The binder covered a mostly helical surface of a DUF910 family protein from Bacillales, where nonpolar side chains lay among glutamates and lysines, with short stretches of loop alongside.

Target sequence: MKINSIYDIRQLLLRYHSVIYTRDPNADIILMEEELAMLKEAGLLEAKDYYACKLVLQAEQRRLEQNDQG

Starting antibody Fv: VH: QVQLVQSGAEVKKPGASVKVSCKASGYDFTSAAINWVRQAPGQGLEWMGWIFLYYRKTNYAQKVQGRVTMTADTSTSTAYMDLRSLRSDDTAVYYCARRDIRSEISAFDVWGQGTTVTVSS VL: DIVMTQTPLSLSVTPGQPASISCKSSQSLLDLEGITYLYWYLQKPGQPPQLLIYKASNRASGVPDRFSGSGSGTDFTLKISRVEAEDVGIYYCMQLLKLPYTFGQGTKVEIK

Predicted structure:
Amino acid sequence: MKINSIYDIRQLLLRYHSVIYTRDPNADIILMEEELAMLKEAGLLEAKDYYACKLVLQAEQRRLEQNDQG
Amino acid sequence: QVQLVQSGAEVKKPGASVKVSCKASGYDFTSAAINWVRQAPGQGLEWMGWIFLYYRKTNYAQKVQGRVTMTADTSTSTAYMDLRSLRSDDTAVYYCARRDIRSEISAFDVWGQGTTVTVSS
Amino acid sequence: DIVMTQTPLSLSVTPGQPASISCKSSQSLLDLEGITYLYWYLQKPGQPPQLLIYKASNRASGVPDRFSGSGSGTDFTLKISRVEAEDVGIYYCMQLLKLPYTFGQGTKVEIK
Repeated sequence: MKINSIYDIRQLLLRYHSVIYTRDPNADIILMEEELAMLKEAGLLEAKDYYACKLVLQAEQRRLEQNDQG
Repeated sequence: QVQLVQSGAEVKKPGASVKVSCKASGYDFTSAAINWVRQAPGQGLEWMGWIFLYYRKTNYAQKVQGRVTMTADTSTSTAYMDLRSLRSDDTAVYYCARRDIRSEISAFDVWGQGTTVTVSS
Repeated sequence: DIVMTQTPLSLSVTPGQPASISCKSSQSLLDLEGITYLYWYLQKPGQPPQLLIYKASNRASGVPDRFSGSGSGTDFTLKISRVEAEDVGIYYCMQLLKLPYTFGQGTKVEIK
């Protein structure tokens, strides 16, 4: 599975009937991370894919922090 | 308090089916998985599969794949395990067990009392 | 599948003496975040299994402090510092890292 973007994470979550879009991108990141952690814990998401998702979420979080400072 | 209460003992002939129920109480039924584990007489524990209502997913152990269906009824908070084409080596006590993956513990923390299924000709 | 191997398979203990049970997994049970998915259960005669230890070393609620779990990677140990009559039963290790979830063969502990 190739995970390079928030879009890829949303497509992954849709496979598990999870739609996360709250109009607050910071809240969306928090909710996505929680859902991904549960999928990993349930054995539905391989550890390597979970780690790739976390890196994408961390990068997006930093991008949003820079925008808030701007 | 969290409880899982299972249906009573069953005696079946080879080739028949059995449906074991597991009624949950004391927690949000859809928020945790129900796992099924069996134990043949004098033997160890064998995981059979789970149903995870939140994700609308099931997963079955390969040994019973094709013969088992795990379902649930949210209106009665009851999980079911339907095992078909029974063989004598399906004779076992069948347990349901809860796993709440959101908990720090994330274990099979609450178990039903077990349901004895005997398959004999 | 991750194979879980327990030793010994049977243990007869004088009351008040310690007991030690080994569990070895065929693959590491440590995830990338440093969590070890190894669990210990006790099945007392006529009862369903009950959780003793979660994530290798943490006692579940209500479990006496005479029970302790240790180990990492593939080698794990359950210790009972002073075996009591109520500790009789079959002890199982279990992994929850990868599907299918698997148990050790069990270790029967009895009082002599």

Residues were numbered sequentially along each chain, not by an antibody scheme. All structures and outcomes were computed rather than measured, with each effect judged by comparing predicted interfaces. Every candidate was made from, and compared with, the best design so far.

## Candidate 1: heavy position 52

Heavy Phe52Ser gave a poorer predicted binder than the starting design. The phenylalanine, in CDR-H2, had rested against target Ala42, whereas the serine variant could not be placed reliably on the target. A small polar side chain probably left the alanine's methyl group without its nonpolar cover.

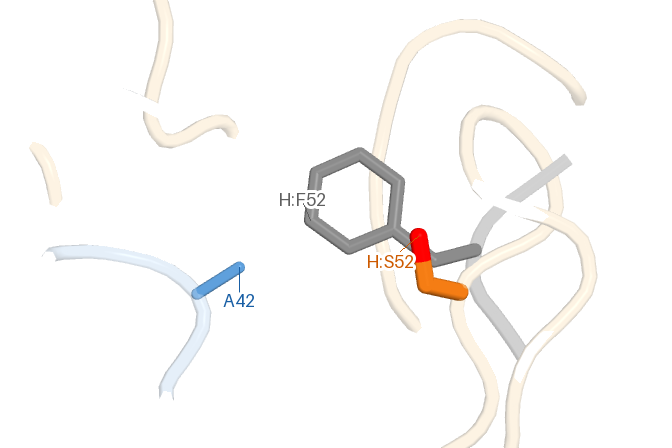
Heavy Phe52Ser beside target Ala42, with the old side chain in gray, the new one in orange and the target in blue. Throughout, dashed lines are the polar contacts of just the one model drawn; the description keeps to bonds found in a majority of the models.

## Candidate 2: light position 32

With light Leu32Trp, in CDR-L1, the Fv was a poorer predicted binder. Leucine had lain against target Ala47 and Tyr51, and with tryptophan the binding arrangement became uncertain. Both side chains are hydrophobic, so the size or shape of the indole was the likelier problem.

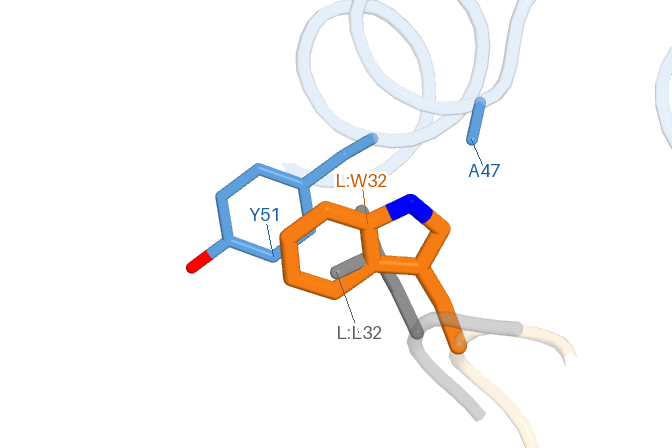
Light Leu32Trp with target Ala47 and Tyr51.

## Candidate 3: heavy position 101

Heavy Ile101Pro made a poorer predicted binder. This CDR-H3 isoleucine had touched target Met38, Glu41 and Ala42, but no dependable complex emerged with proline. Proline has less reach and restricts the backbone, so it may have both reduced packing and distorted the loop.

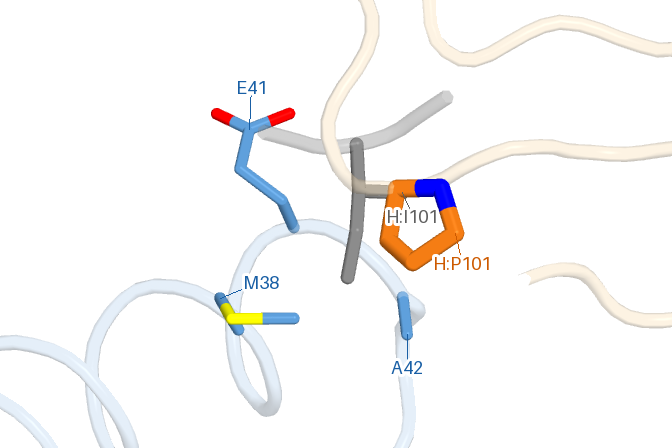
Heavy Ile101Pro near target Met38, Glu41 and Ala42.

## Candidate 4: light position 37

The light Tyr37Trp candidate was a poorer predicted binder, leaving the starting design in place. The CDR-L1 tyrosine had hydrogen-bonded to target Lys40 and Glu41 while leaning on the latter. The variant's contacts could not be established, but the bulkier tryptophan lacks a hydroxyl and probably could not reproduce those bonds.

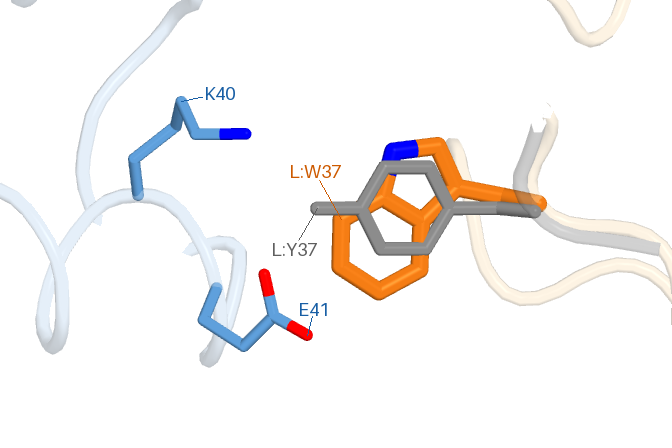
Light Tyr37Trp, overlaid on the earlier design's pose, with target Lys40 and Glu41.

## Candidate 5: heavy 55 and light 101

Heavy Tyr55Phe and light Tyr101Trp together produced a far better predicted binder, and both were carried forward. In CDR-H2, heavy Tyr55 had contacted target Glu35, Leu39 and Leu44; phenylalanine kept these and added Tyr16 and Met38. In CDR-L3, light Trp101 packed against target Ala42, replacing the tyrosine's hydrogen bond to that residue's backbone.

Elsewhere, heavy Tyr54 settled against target Glu35 and Met38, heavy Arg56 lost its hydrogen bond to target His17, and heavy Ser106 lost its packing with target Glu41. Removing the hydroxyl may have seated the ring at heavy 55 better among nonpolar residues, but neither edit was tested alone.

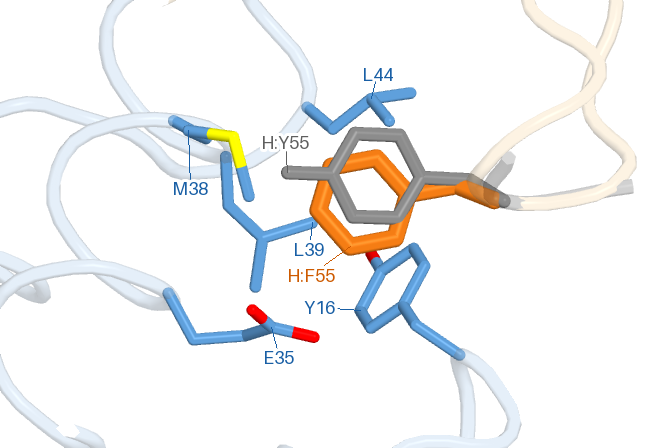
Heavy Tyr55Phe among target Tyr16, Glu35, Met38, Leu39 and Leu44.

## Candidate 6: heavy 55 and light 33

Combining heavy Phe55Tyr with light Glu33Leu gave a far poorer predicted binder, with no trustworthy placement on the target. The first edit returned a hydroxyl to the largely nonpolar patch around target Leu39. The second removed a CDR-L1 salt bridge to target Lys54, although it also removed a close approach to the like-charged target Glu33. Either edit, or both, could have caused the decline.

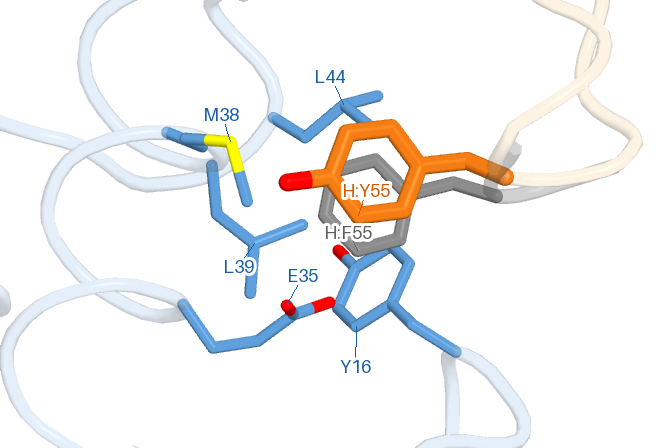
Heavy Phe55Tyr with target Tyr16, Glu35, Met38, Leu39 and Leu44.

## Candidate 7: heavy position 54

Heavy Tyr54Arg yielded a comparable predicted binder and was not kept. The CDR-H2 tyrosine had hydrogen-bonded to target Glu35 and packed against it and Met38. Arginine formed a salt bridge with that glutamate and still touched the methionine, apparently an even exchange.

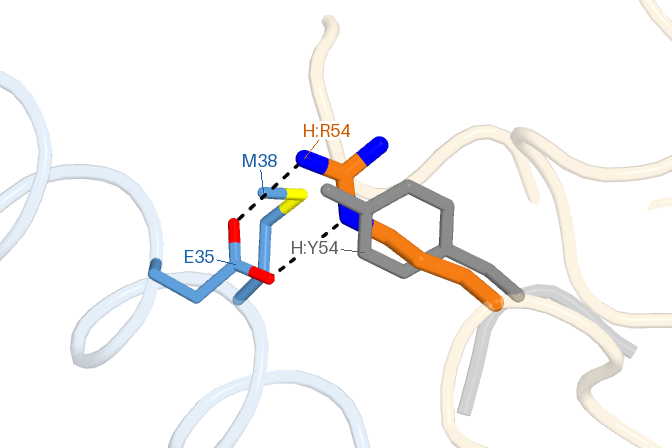
Heavy Tyr54Arg next to target Glu35 and Met38.

## Candidate 8: heavy position 101

A far poorer predicted binder resulted from heavy Ile101Lys. Isoleucine had fitted against target Met38, Glu41 and Ala42, while the lysine variant had no well-defined binding mode. Although the glutamate offered a possible partner, the cost of burying a charge beside methionine and alanine probably outweighed any attraction.

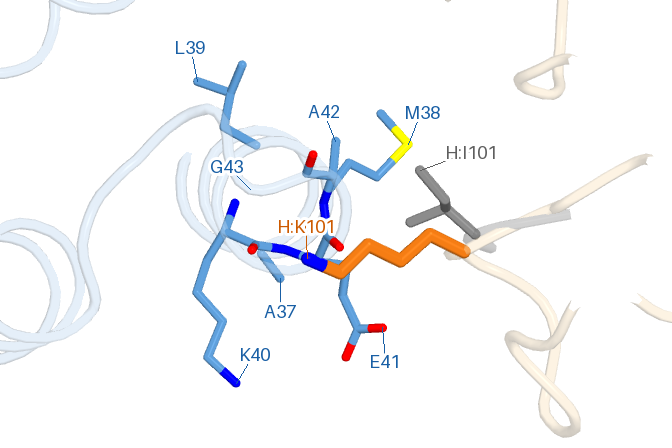
Heavy Ile101Lys, overlaid on the earlier design's pose, with target Ala37 through Gly43.

## Candidate 9: heavy position 101

Heavy Ile101Met gave a better predicted binder and was carried forward. Methionine touched target Met38, Glu41 and Ala42, just as isoleucine had, and nearby heavy Arg99 gained packing against target Glu41. A flexible, unbranched side chain may have followed the helix surface more closely, without proline's constraint or lysine's charge.

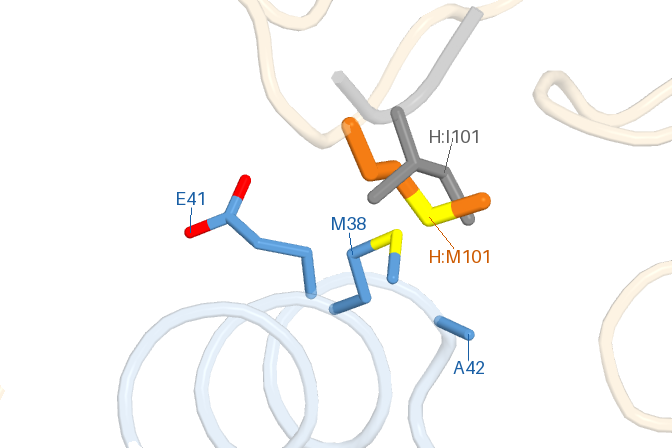
Heavy Ile101Met beside target Met38, Glu41 and Ala42.

## Candidate 10: heavy position 106

After heavy Ser106Asn, the Fv was about as good a predicted binder as before, and serine was retained. Both CDR-H3 side chains hydrogen-bonded to target Glu41. Packing shifted elsewhere: heavy Phe55 picked up target Leu44, and light Glu33 traded target Lys54 for Tyr51, while heavy Met101 lost target Met38 and light Leu32 lost target Ala47. These changes seemed to balance out.

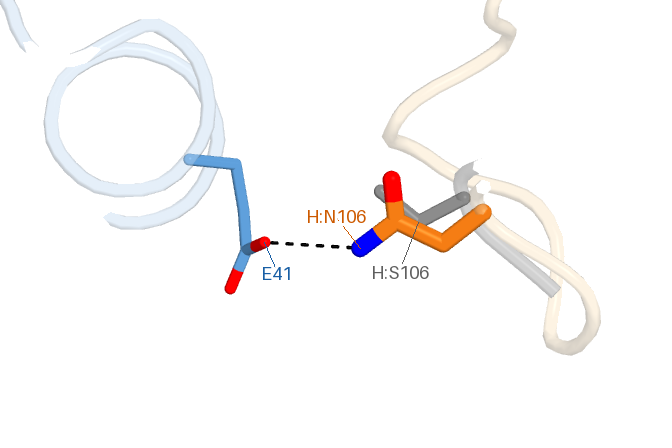
Heavy Ser106Asn with target Glu41.

## Candidate 11: heavy 50 and 55

Paired edits in CDR-H2, heavy Trp50Val and Phe55Lys, made a far poorer predicted binder. Tryptophan had covered target Ala42 and Leu44, and phenylalanine had covered target Tyr16, Met38 and Leu39. The new complex could not be modelled reliably. Shrinking one side chain and charging the other plausibly disrupted the hydrophobic contact, though their separate effects were unknown.

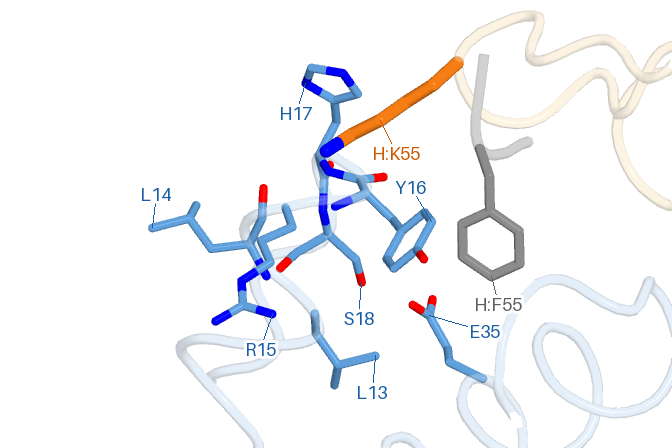
Heavy Phe55Lys, overlaid on the earlier design's pose, with target Leu13 through Ser18 and Glu35.

## Candidate 12: heavy position 57

The heavy Lys57Gln candidate was a better predicted binder and became the best design so far. Both CDR-H2 side chains lay against target Tyr16 and Leu44, so the contacts did not explain the gain. A neutral amide may have been easier than a charge to accommodate there.

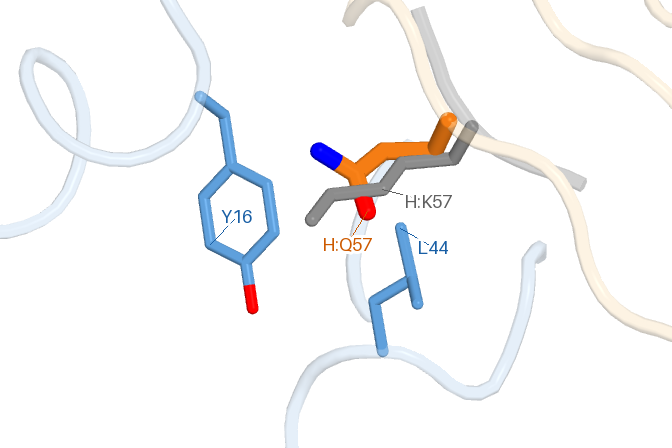
Heavy Lys57Gln near target Tyr16 and Leu44.

## Candidate 13: heavy position 57

Heavy Gln57Phe led to a poorer predicted binder, so glutamine stayed. The ring preserved the contacts with target Tyr16 and Leu44 and reached His17, but heavy Phe52 no longer touched target Ala42. Its rigid bulk may have unsettled neighbouring packing that mattered more than the added contact.

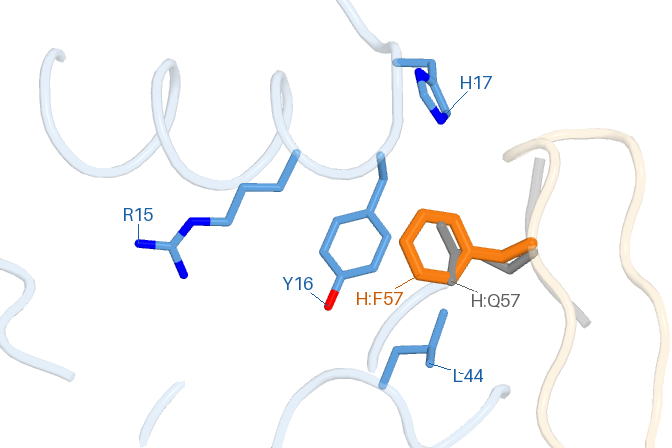
Heavy Gln57Phe with target Arg15, Tyr16, His17 and Leu44.

## Candidate 14: heavy position 30

Heavy Thr30Ile produced a roughly equivalent predicted binder and was not adopted. Neither side chain at this CDR-H1 position made consistent contact with the target, which probably explained why its polarity mattered little.

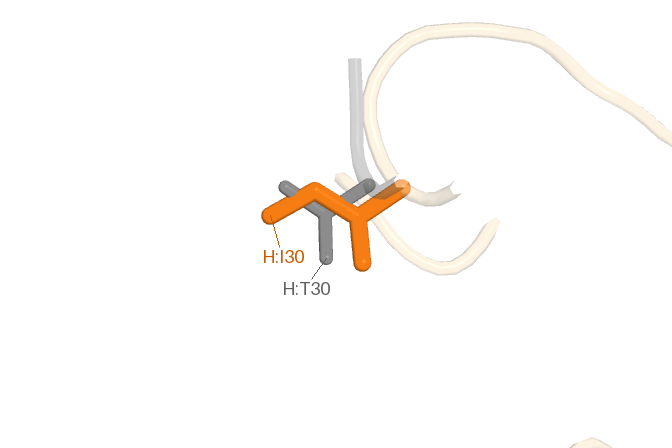
Heavy Thr30Ile, with no target residue near enough to be drawn.

## Candidate 15: light position 101

Light Trp101Asp left the Fv a poorer predicted binder, and tryptophan was kept. The indole had rested on target Ala42, whereas aspartate made no lasting contact. It was probably too short and too polar for this surface.

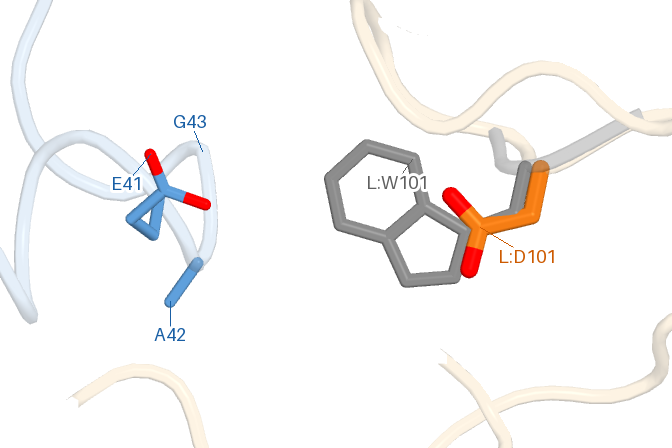
Light Trp101Asp with target Glu41, Ala42 and Gly43.

## The resulting design

Candidate 12 was the best overall and a far better predicted binder than the starting design, with a confidently modelled interface. It carried heavy Tyr55Phe, Lys57Gln and Ile101Met, together with light Tyr101Trp.

Final sequence: VH: QVQLVQSGAEVKKPGASVKVSCKASGYDFTSAAINWVRQAPGQGLEWMGWIFLYFRQTNYAQKVQGRVTMTADTSTSTAYMDLRSLRSDDTAVYYCARRDMRSEISAFDVWGQGTTVTVSS VL: DIVMTQTPLSLSVTPGQPASISCKSSQSLLDLEGITYLYWYLQKPGQPPQLLIYKASNRASGVPDRFSGSGSGTDFTLKISRVEAEDVGIYYCMQLLKLPWTFGQGTKVEIK

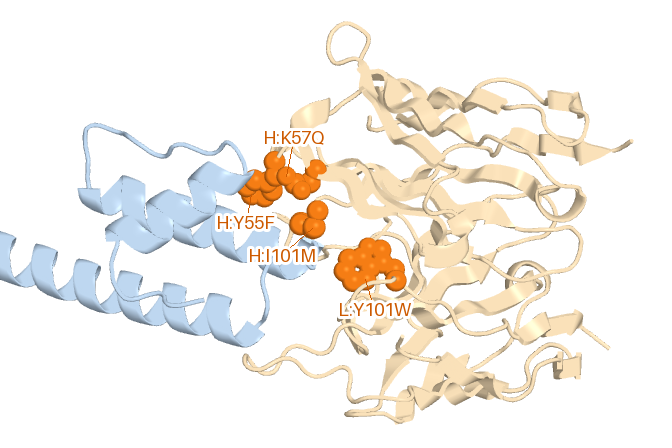
The final complex, with the target in pale blue, the binder in pale orange and side chains that differ from the start as orange spheres.

The predictions favored aromatic cover for the target's nonpolar patch of Tyr16, Met38, Leu39, Ala42 and Leu44. Heavy Trp50, heavy Phe52 and light Trp101 converged on target Ala42, with heavy Phe55 alongside, although heavy 50 and 55 were only ever edited together with another position. Flexible, uncharged side chains fared best at heavy 101 (methionine) and heavy 57 (glutamine).

Around that patch, the favored design supplied polar partners. Heavy Arg99, heavy Ser106 and light Tyr37 engaged target Glu41; light Asp31, Glu33 and Tyr37 engaged target Lys40; and light Glu33 also paired with target Lys54. Arginine at heavy 54 and asparagine at heavy 106 each preserved a polar contact and were tolerated without clear benefit.

The predictions argued against serine at heavy 52, proline or lysine at heavy 101, and aspartate at light 101. They also disfavored indiscriminate bulk, since tryptophan at light 32 or 37 and phenylalanine at heavy 57 each made a poorer predicted binder.